Swapping side chains on a minibinder for inosine-5'-monophosphate dehydrogenase

The starting design is a 65-residue minibinder with two helices, set against inosine-5'-monophosphate dehydrogenase from Planctomycetota. All structures here are computed rather than measured, so every effect on binding is a prediction.

Target sequence: MTKTIGTASLPAMDPSSMPGMTAREMMVRNLITLDPKMDALEALDVLLRNRISGAPVVNEDGVFMGVFSEKSCMKFVVSLAYDGMPSTDVQSLVDADPPTISEETDLLSIAQAFLTQSCRRLPVVDQDGRLRGQISRRDVMRAVRSHLNAPQKTATASGLFFSAILSSSERRV

Starting binder sequence: DGEELLEEMKESFQEFKKKFQKLIKEIKKDPGMSPKTKYNIMLRIAFVLLEAQEALDEMEEIINQ

Predicted structure:
């Protein structure tokens, strides 16, 4: 297992008081993944075609190998153009030690992980290092908002009033 | 220039995050708050910081276009 961000370095809050809000319940399971032996230029085509900036790399056994990104490809393309190097595989260019979380990581711990890491997405891996899913920063923000309080269903007028107050305050600045 | 302004905003945000991280540590130590109240307050703080981080990332994308 690569680096897993758990509760040991974050607040040791009792997860039983916040039931059902862990990475397992929030993560996206149907992911575009890349094979470590795939040609790097082919992998770049996959990223561009699907309009994503990076994808997890997973071997035949489902083991998470790292993240392949557009940044990795740009460095490779520059080397190819200037040094005449032959193409290489995804494994050679992967970020092999990205931060990860487990399925049991709770909502607060996930949110804090995004605040301490410079990443927009966190792979979720199991005890065997197998990729189980991925969580984006926006997925966490959505879940936190739902947990803290969705706008009241009967408070449409209140919502408009609150928005007007916020707009007025912004103009004071 | 826009890159210089963005770097100043990033530095200010990092200092802001440090102040909130200190506040989180004080909340954890407060014996007068219930664990549920502590969790909800820390979660609200984290949400505000995540929104600010998203805004900075979007500004960076715009400036670096």
């Amino acid at each position: 297992m690569t680096k897993t961000i758990g509760t040991a370095s974050l607040p040791a809050m009792d997860p039983s008081s916040m039931p059902g809000m862990t990475a397992r319940e929030m993560m996206v399971r149907n992911l575009i993944t890349l094979d470590p032996k795939m040609d790097a230029l082919e992998a770049l085509d996959v990223l561009l075609r699907n309009r994503i900036s990076g994808a997890p790399v997973v071997n035949e056994d489902g083991v998470f190998m790292g993240v392949f990104s557009e940044k990795s490809c740009m460095k490779f393309v520059v080397s190819l153009a200037y040094d005449g190097m032959p193409s290489t595989d995804v494994q050679s260019l992967v970020d092999a030690d990205p931060p990860t979380i487990s399925e049991e990581t709770d909502l607060l711990s996930i949110a804090q992980a995004f605040l301490t890491q410079s990443c927009r997405r966190l792979p979720v891996v199991d005890q065997d290092g197998r990729l189980r899913g991925q969580i984006s920063r926006r997925d966490v923000m959505r879940a936190v908002r739902s947990h803290l309080n969705a706008p009241q269903k009967t408070a449409t007028a209140s919502g408009l009033f609150f928005s007007a107050i916020l707009s007025s305050s912004e103009r004071r600045v | 220039d826009g890159e210089e302004l963005l770097e100043e905003m990033k530095e200010s945000f990092q200092e802001f995050k440090k102040k909130f991280q200190k506040l989180i540590k004080e909340i954890k130590k407060d014996p007068g708050m219930s664990p549920k109240t502590k969790y909800n307050i820390m979660l609200r703080i984290a949400f505000v910081l995540l929104e600010a981080q998203e805004a900075l990332d979007e500004m960076e994308e715009i400036i670096n276009q």

The binder's second helix makes most of the contacts. Its Y39, M42, L43, F47, L49 and L50 cover a largely hydrophobic surface that includes the target's L107, L108, L115, M141 and V144. Farther along, its E54, D57, E58 and E61 form salt bridges with a cluster of target arginines: R120, R137 and R138. Every swap below is in the binder, and each mutant is built on the running best, initially the starting design.

The binder's K17, in the first helix, hydrogen-bonds to the backbone of the target's L115, while Q53 grazes the target's R137. Could K17F+Q53A give the binder a tighter hold? No, the predicted hold is far looser, and no reliable pose emerges. Phenylalanine cannot make the lysine's hydrogen bond, which may matter, but this mutant cannot separate the two swaps. Both are dropped.

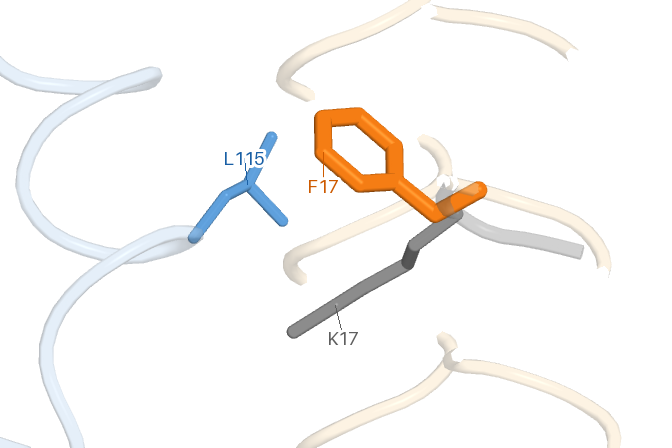
K17F laid onto the earlier pose near the target's L115, with the old side chain gray, the new one orange and target residues blue. Dashes in these pictures mark polar contacts in a single prediction; only those that persist from model to model count as bonds in the text.

K36, in the binder's second helix, has no consistent contact with the target. Does K36S help or hurt? Neither, by prediction. The serine only brushes the target's M18, so probably little is lost or gained, and the starting design stays.

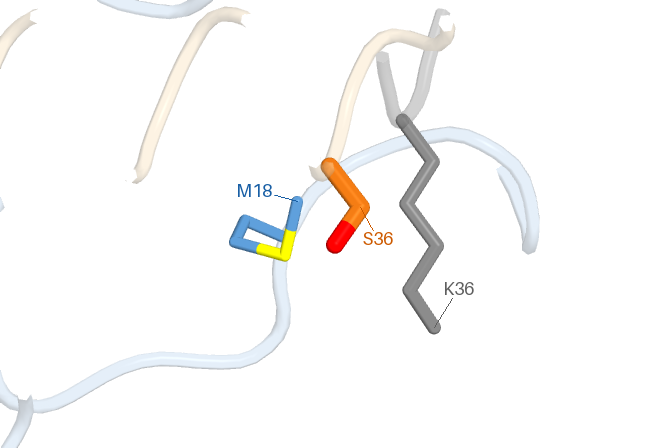
K36S with the target's M18.

The binder's I41 also lacks a steady partner on the target. Following I41M, how does the binder compare with the running best? It is predicted to bind better, and I41M is carried forward. The methionine makes no steady contact either, but the binder's Y39 gains a hydrogen bond to the target's D106, and its N40 now rests against the target's L148. The effect may be indirect, with the more flexible side chain letting its neighbours settle.

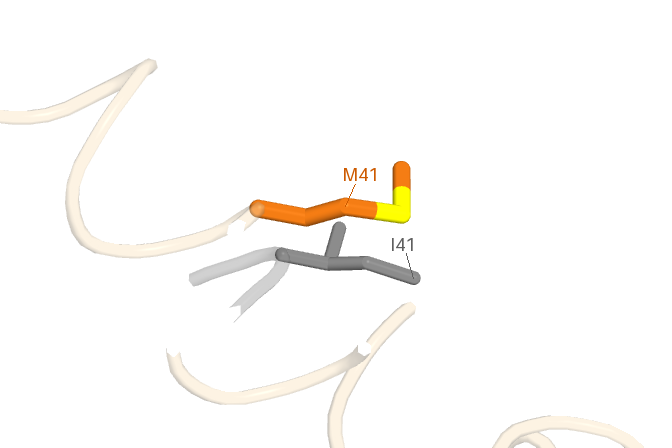
I41M, with no target residue close enough to be drawn.

That N40 also hydrogen-bonds to the target's H147, while the binder's K36 remains free. Is K36I+N40L a favourable change? No, the prediction is unfavourable, and the pair is dropped. I36 packs against the target's M18, but L40 only skims H147 and L148, and the binder's Y39 loses its hydrogen bonds to the target's D106 and L108 backbone. Leucine has no polar group to offer a histidine, making N40L the likelier cause.

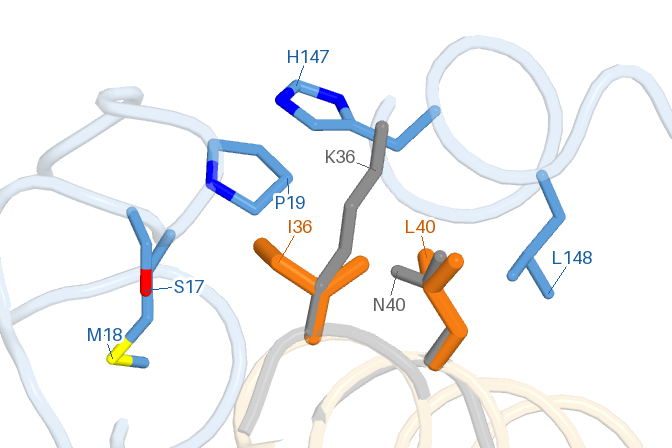
N40L and K36I, with the old binder laid onto the new pose, near the target's S17, M18, P19, H147 and L148.

The binder's E54 forms salt bridges with the target's R137 and R138. Paired with the same swap at the uncommitted K36, how does K36I+E54D look for binding? Unremarkable, with predicted binding about unchanged, so neither swap is kept. The pose shifts, I36 grazes the target's P19, and D54 keeps both salt bridges while packing against the target's R137 and M141. A shorter acid apparently suffices. K36I is tolerated here, which adds to the suspicion on N40L.

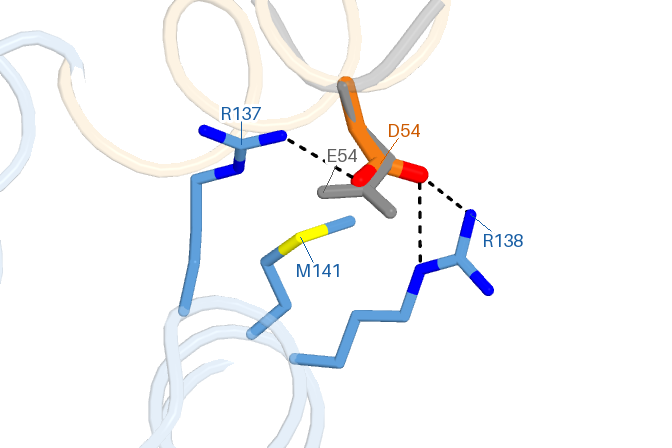
E54D, with the old binder laid onto the new pose, near the target's R137, R138 and M141.

The binder's R44 lies against the target's L148. Could R44W tighten the hold? No, the predicted hold stays similar, and the arginine remains. In a shifted pose, the tryptophan touches the target's L148 and F161, and the binder's L50 reaches the target's F114. These added hydrophobic contacts bring no clear benefit.

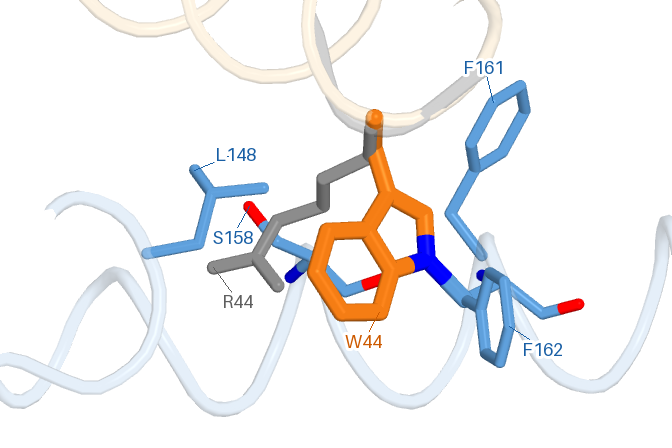
R44W, with the old binder laid onto the new pose, near the target's L148, S158, F161 and F162.

The binder's Y39 packs against the target's M18 and L108 and hydrogen-bonds to D106 and the L108 backbone, while its E54 bridges the target's R137 and R138. Does Y39V+E54S help or hurt? It hurts predicted binding and is dropped. The pose moves, V39 touches the target's M13 and P19 instead, and S54 keeps just a hydrogen bond to R137. The binder's L50 also leaves the target's A111, and its E58 loses the salt bridge to R138. Both smaller side chains give up polar contacts, so either could be responsible.

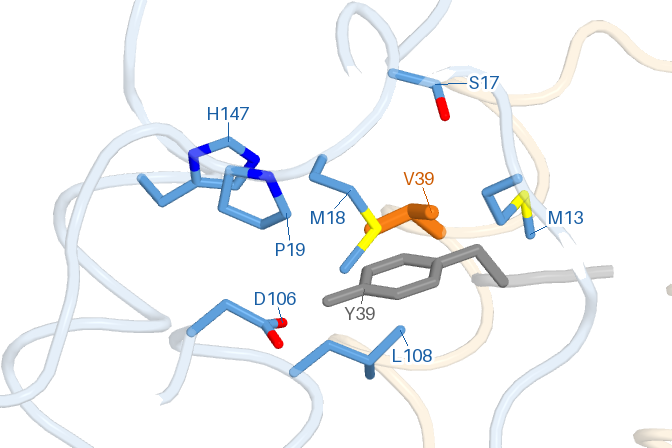
Y39V with the target's M13, S17, M18, P19, D106, L108 and H147.

The binder's A46 lightly touches the target's A111 and L115, and its E58 pairs with the target's R138. Following A46E+E58K, how does the binder compare with the running best? It is predicted to bind worse, and both swaps are discarded. E46 presses against the target's L108, A111, Q112 and L115, placing a charge in mostly nonpolar surroundings. K58 puts a positive charge beside R138. Burial of charge and repulsion are both plausible costs.

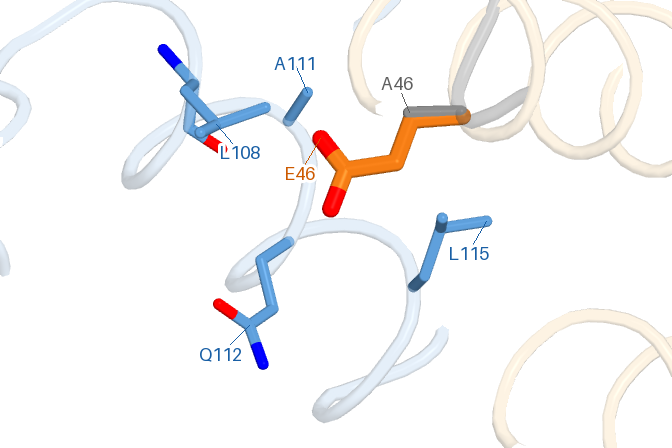
A46E, with the old binder laid onto the new pose, near the target's L108, A111, Q112 and L115.

F16, in the binder's first helix, has no steady target contact, while N40 hydrogen-bonds to the target's H147 and packs against L148. Would F16G+N40D be favourable? Yes, it is predicted to be, and both swaps join I41M. D40 keeps the asparagine's contacts, and G16 grazes the target's S169. As the pose shifts, the binder's L23, M41 and R44 meet I165, F161 and S158, respectively, in the target's tail. Aspartate may suit the histidine better, or removing the ring may make room for the tail, but neither swap is tested alone.

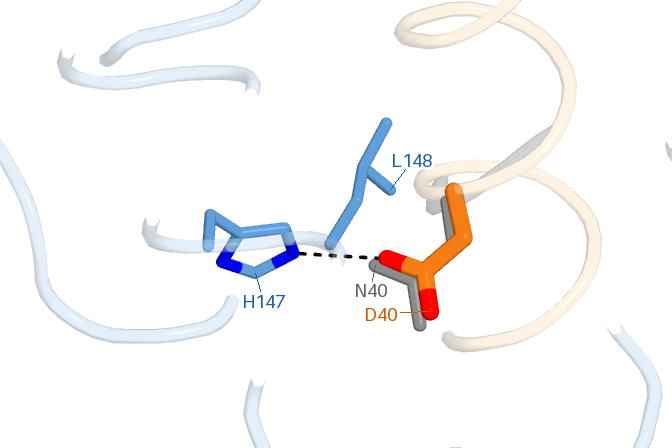
N40D, with the old binder laid onto the new pose, near the target's H147 and L148.

The binder's K19 now hydrogen-bonds to the target's S168, and its E54 bridges the target's R137 and R138 and touches M141. How does K19I+E54Q look? Predicted binding is about the same, so the running best stands. The pose shifts, I19 has no steady partner, and some tail contacts disappear. Q54 hydrogen-bonds to R137 and packs against R138, while the binder's Q53 gains hydrogen bonds to R137 and the backbone of the target's F114. These bonds may offset the lost salt bridges.

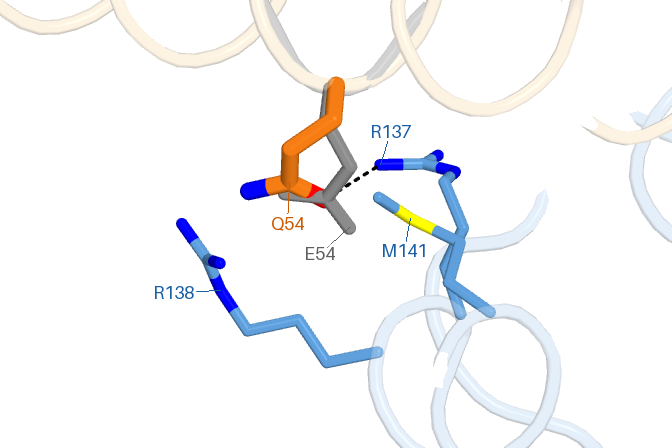
E54Q, with the old binder laid onto the new pose, near the target's R137, R138 and M141.

The binder's F20 rests on the target's L115, and its Q53 on the target's R137. Could F20Y+Q53A give a tighter hold? Yes, the predicted hold is tighter, and both swaps are carried forward. Y20 keeps L115 and adds packing and a hydrogen bond with the target's Q112, while A53 still touches R137. The pose shifts and several tail contacts vanish, suggesting they are dispensable. The new hydroxyl is a plausible source of the gain, though it is not isolated. Since Q53A is acceptable here, K17F becomes the stronger suspect in the first mutant.

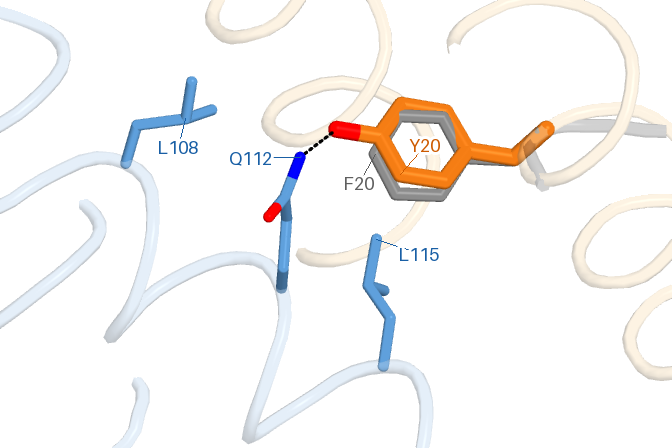
F20Y, with the old binder laid onto the new pose, near the target's L108, Q112 and L115.

In this running best, E54 packs against the target's R137, R138 and M141 and bridges both arginines. Does E54F help or hurt? It hurts predicted binding greatly and is dropped. The phenylalanine finds no steady contact, the pose shifts, and the binder's L50 and A53 lose R137, although L50 gains the target's F114. The binder's K17 also stops packing on the target's L115. With aspartate and glutamine tolerated, this site seems to need a polar group that reaches the arginines more than a charge as such.

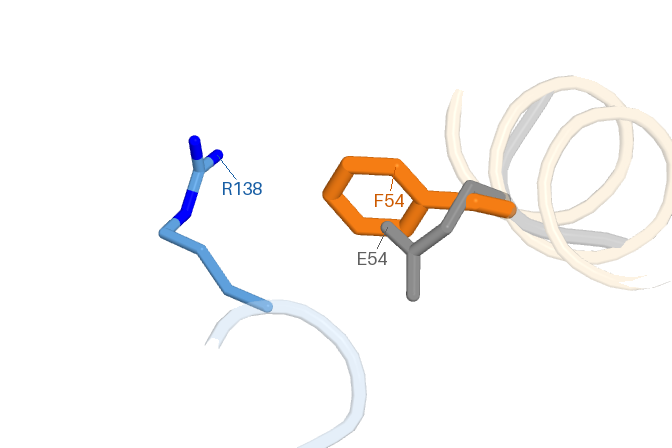
E54F, with the old binder laid onto the new pose, near the target's R138.

The binder's Y20 engages the target's Q112 and L115, and its L43 nestles among the target's L107, L108, V144 and H147. Following Y20L+L43R, how does the binder compare with the running best? It is predicted to bind far worse, with no dependable pose, and the pair is rejected. Arginine would bring a long, charged side chain into a hydrophobic hollow, and leucine cannot hydrogen-bond to Q112. Either could contribute.

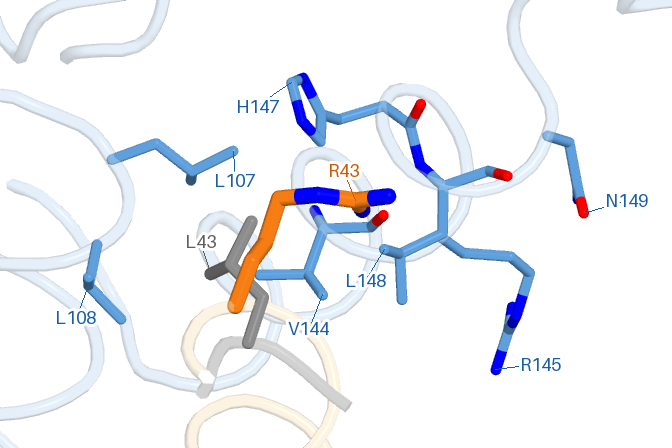
L43R laid onto the earlier pose near the target's L107, L108, V144, R145, H147, L148 and N149.

The binder's D40 hydrogen-bonds to the target's H147, and both it and R44 lean on the target's L148. Is D40I+R44I a favourable change? No, it is predicted to be strongly unfavourable and is not kept. Both isoleucines touch L148 and the shifted binder gains tail contacts, but the H147 bond is gone and the binder's E54 no longer packs against the target's R138. As with N40L, a nonpolar residue at position 40 accompanies a decline, though R44I may share the responsibility.

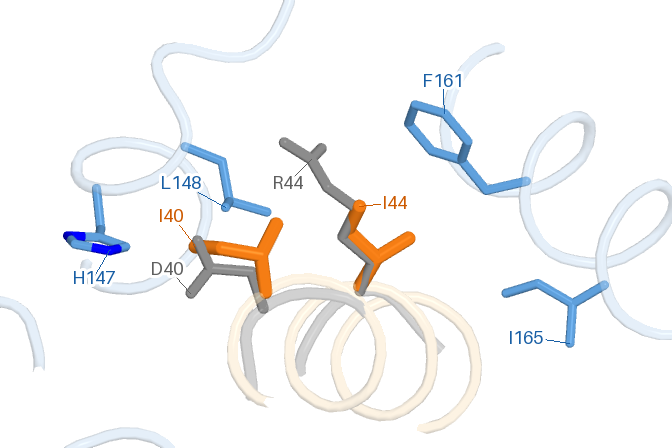
R44I and D40I, with the old binder laid onto the new pose, near the target's H147, L148, F161 and I165.

The binder's L43 fills the hollow between the target's L107, L108, V144 and H147, and its E61 pairs with the target's R120. How does L43A+E61D look for binding? Very poor: predicted binding deteriorates sharply, and the swaps are dropped. D61 keeps its salt bridge, but A43 scarcely reaches L108 and V144. The pose shifts, and despite new packing elsewhere, the binder's Y39 loses the target's D106 and its E54 loses the target's M141. The underfilled hollow is the likelier cause.

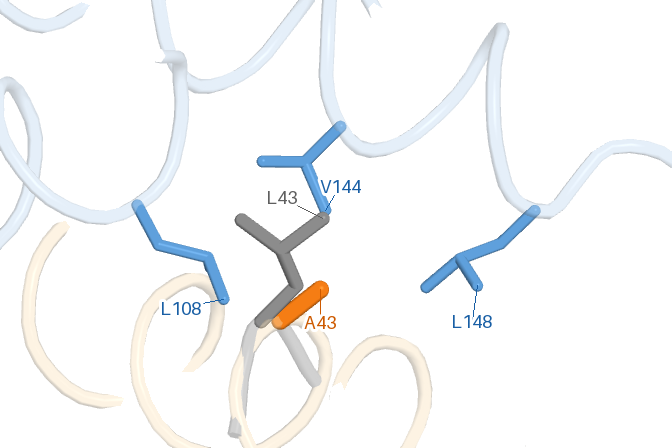
L43A, with the old binder laid onto the new pose, near the target's L108, V144 and L148.

The binder's L49 packs against the target's L115, and its D57 forms salt bridges with the target's R120 and R137. Could L49F+D57Q tighten the hold? No, the predicted hold is looser, and the running best stays. F49 still touches L115, while Q57 packs against R120 and hydrogen-bonds to R137 without either salt bridge. In the shifted pose, the binder's K17 and Y20 lose packing on the target's L115 and Q112, respectively. The lost charge, crowding by the larger ring, or both may explain it.

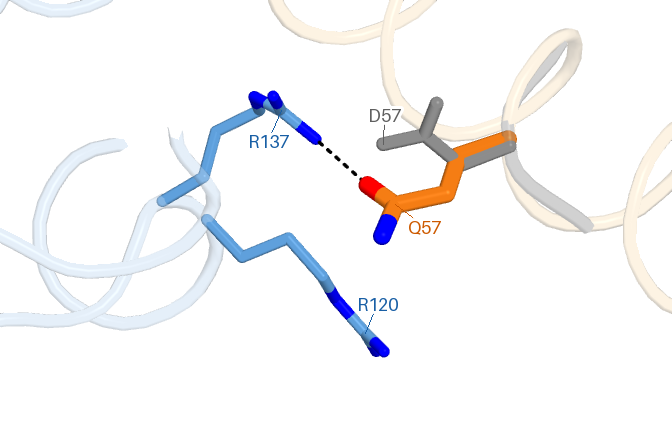
D57Q, with the old binder laid onto the new pose, near the target's R120 and R137.

The best design overall carries F16G+F20Y+N40D+I41M+Q53A. It is predicted to bind far better than the start, and its interface is modelled with confidence.

Final binder sequence: DGEELLEEMKESFQEGKKKYQKLIKEIKKDPGMSPKTKYDMMLRIAFVLLEAAEALDEMEEIINQ

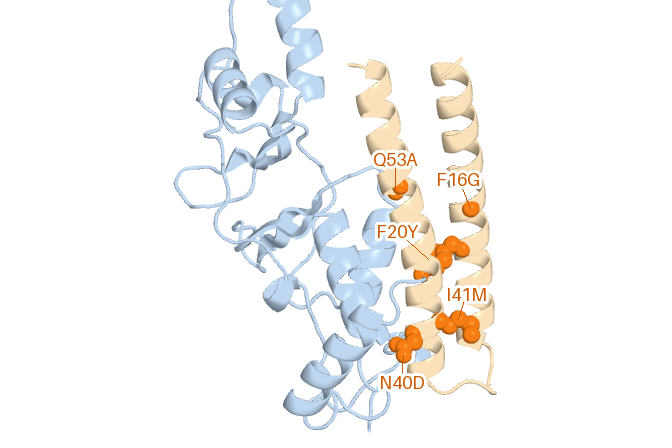
The final complex, with the target pale blue, the binder pale orange and the side chains that differ from the start as orange spheres.

For this target, the predictions favour a hydrophobic centre with well-placed polar partners around it, though many of the clues come from paired swaps. The binder's L43 fills the hollow by the target's L107, L108 and V144, supported by M42, F47, L49 and L50 on the surrounding surface. At the edges, the favoured binder residues are Y39 for the target's D106 and L108, a small polar residue at 40 for the target's H147, and K17 and Y20 for the target's L115 and Q112. Facing the target's arginines, acids at 57, 58 and 61 are worth keeping, along with an acid or glutamine at 54. Methionine at 41 seems to help indirectly, and position 36 appears tolerant.

The predictions argue against shrinking or charging binder position 43, charging 46, putting nonpolar residues at 17, 40 or 54, or facing the target's R138 with a positive charge. Extra contacts with the target's tail are not a dependable route to better predicted binding.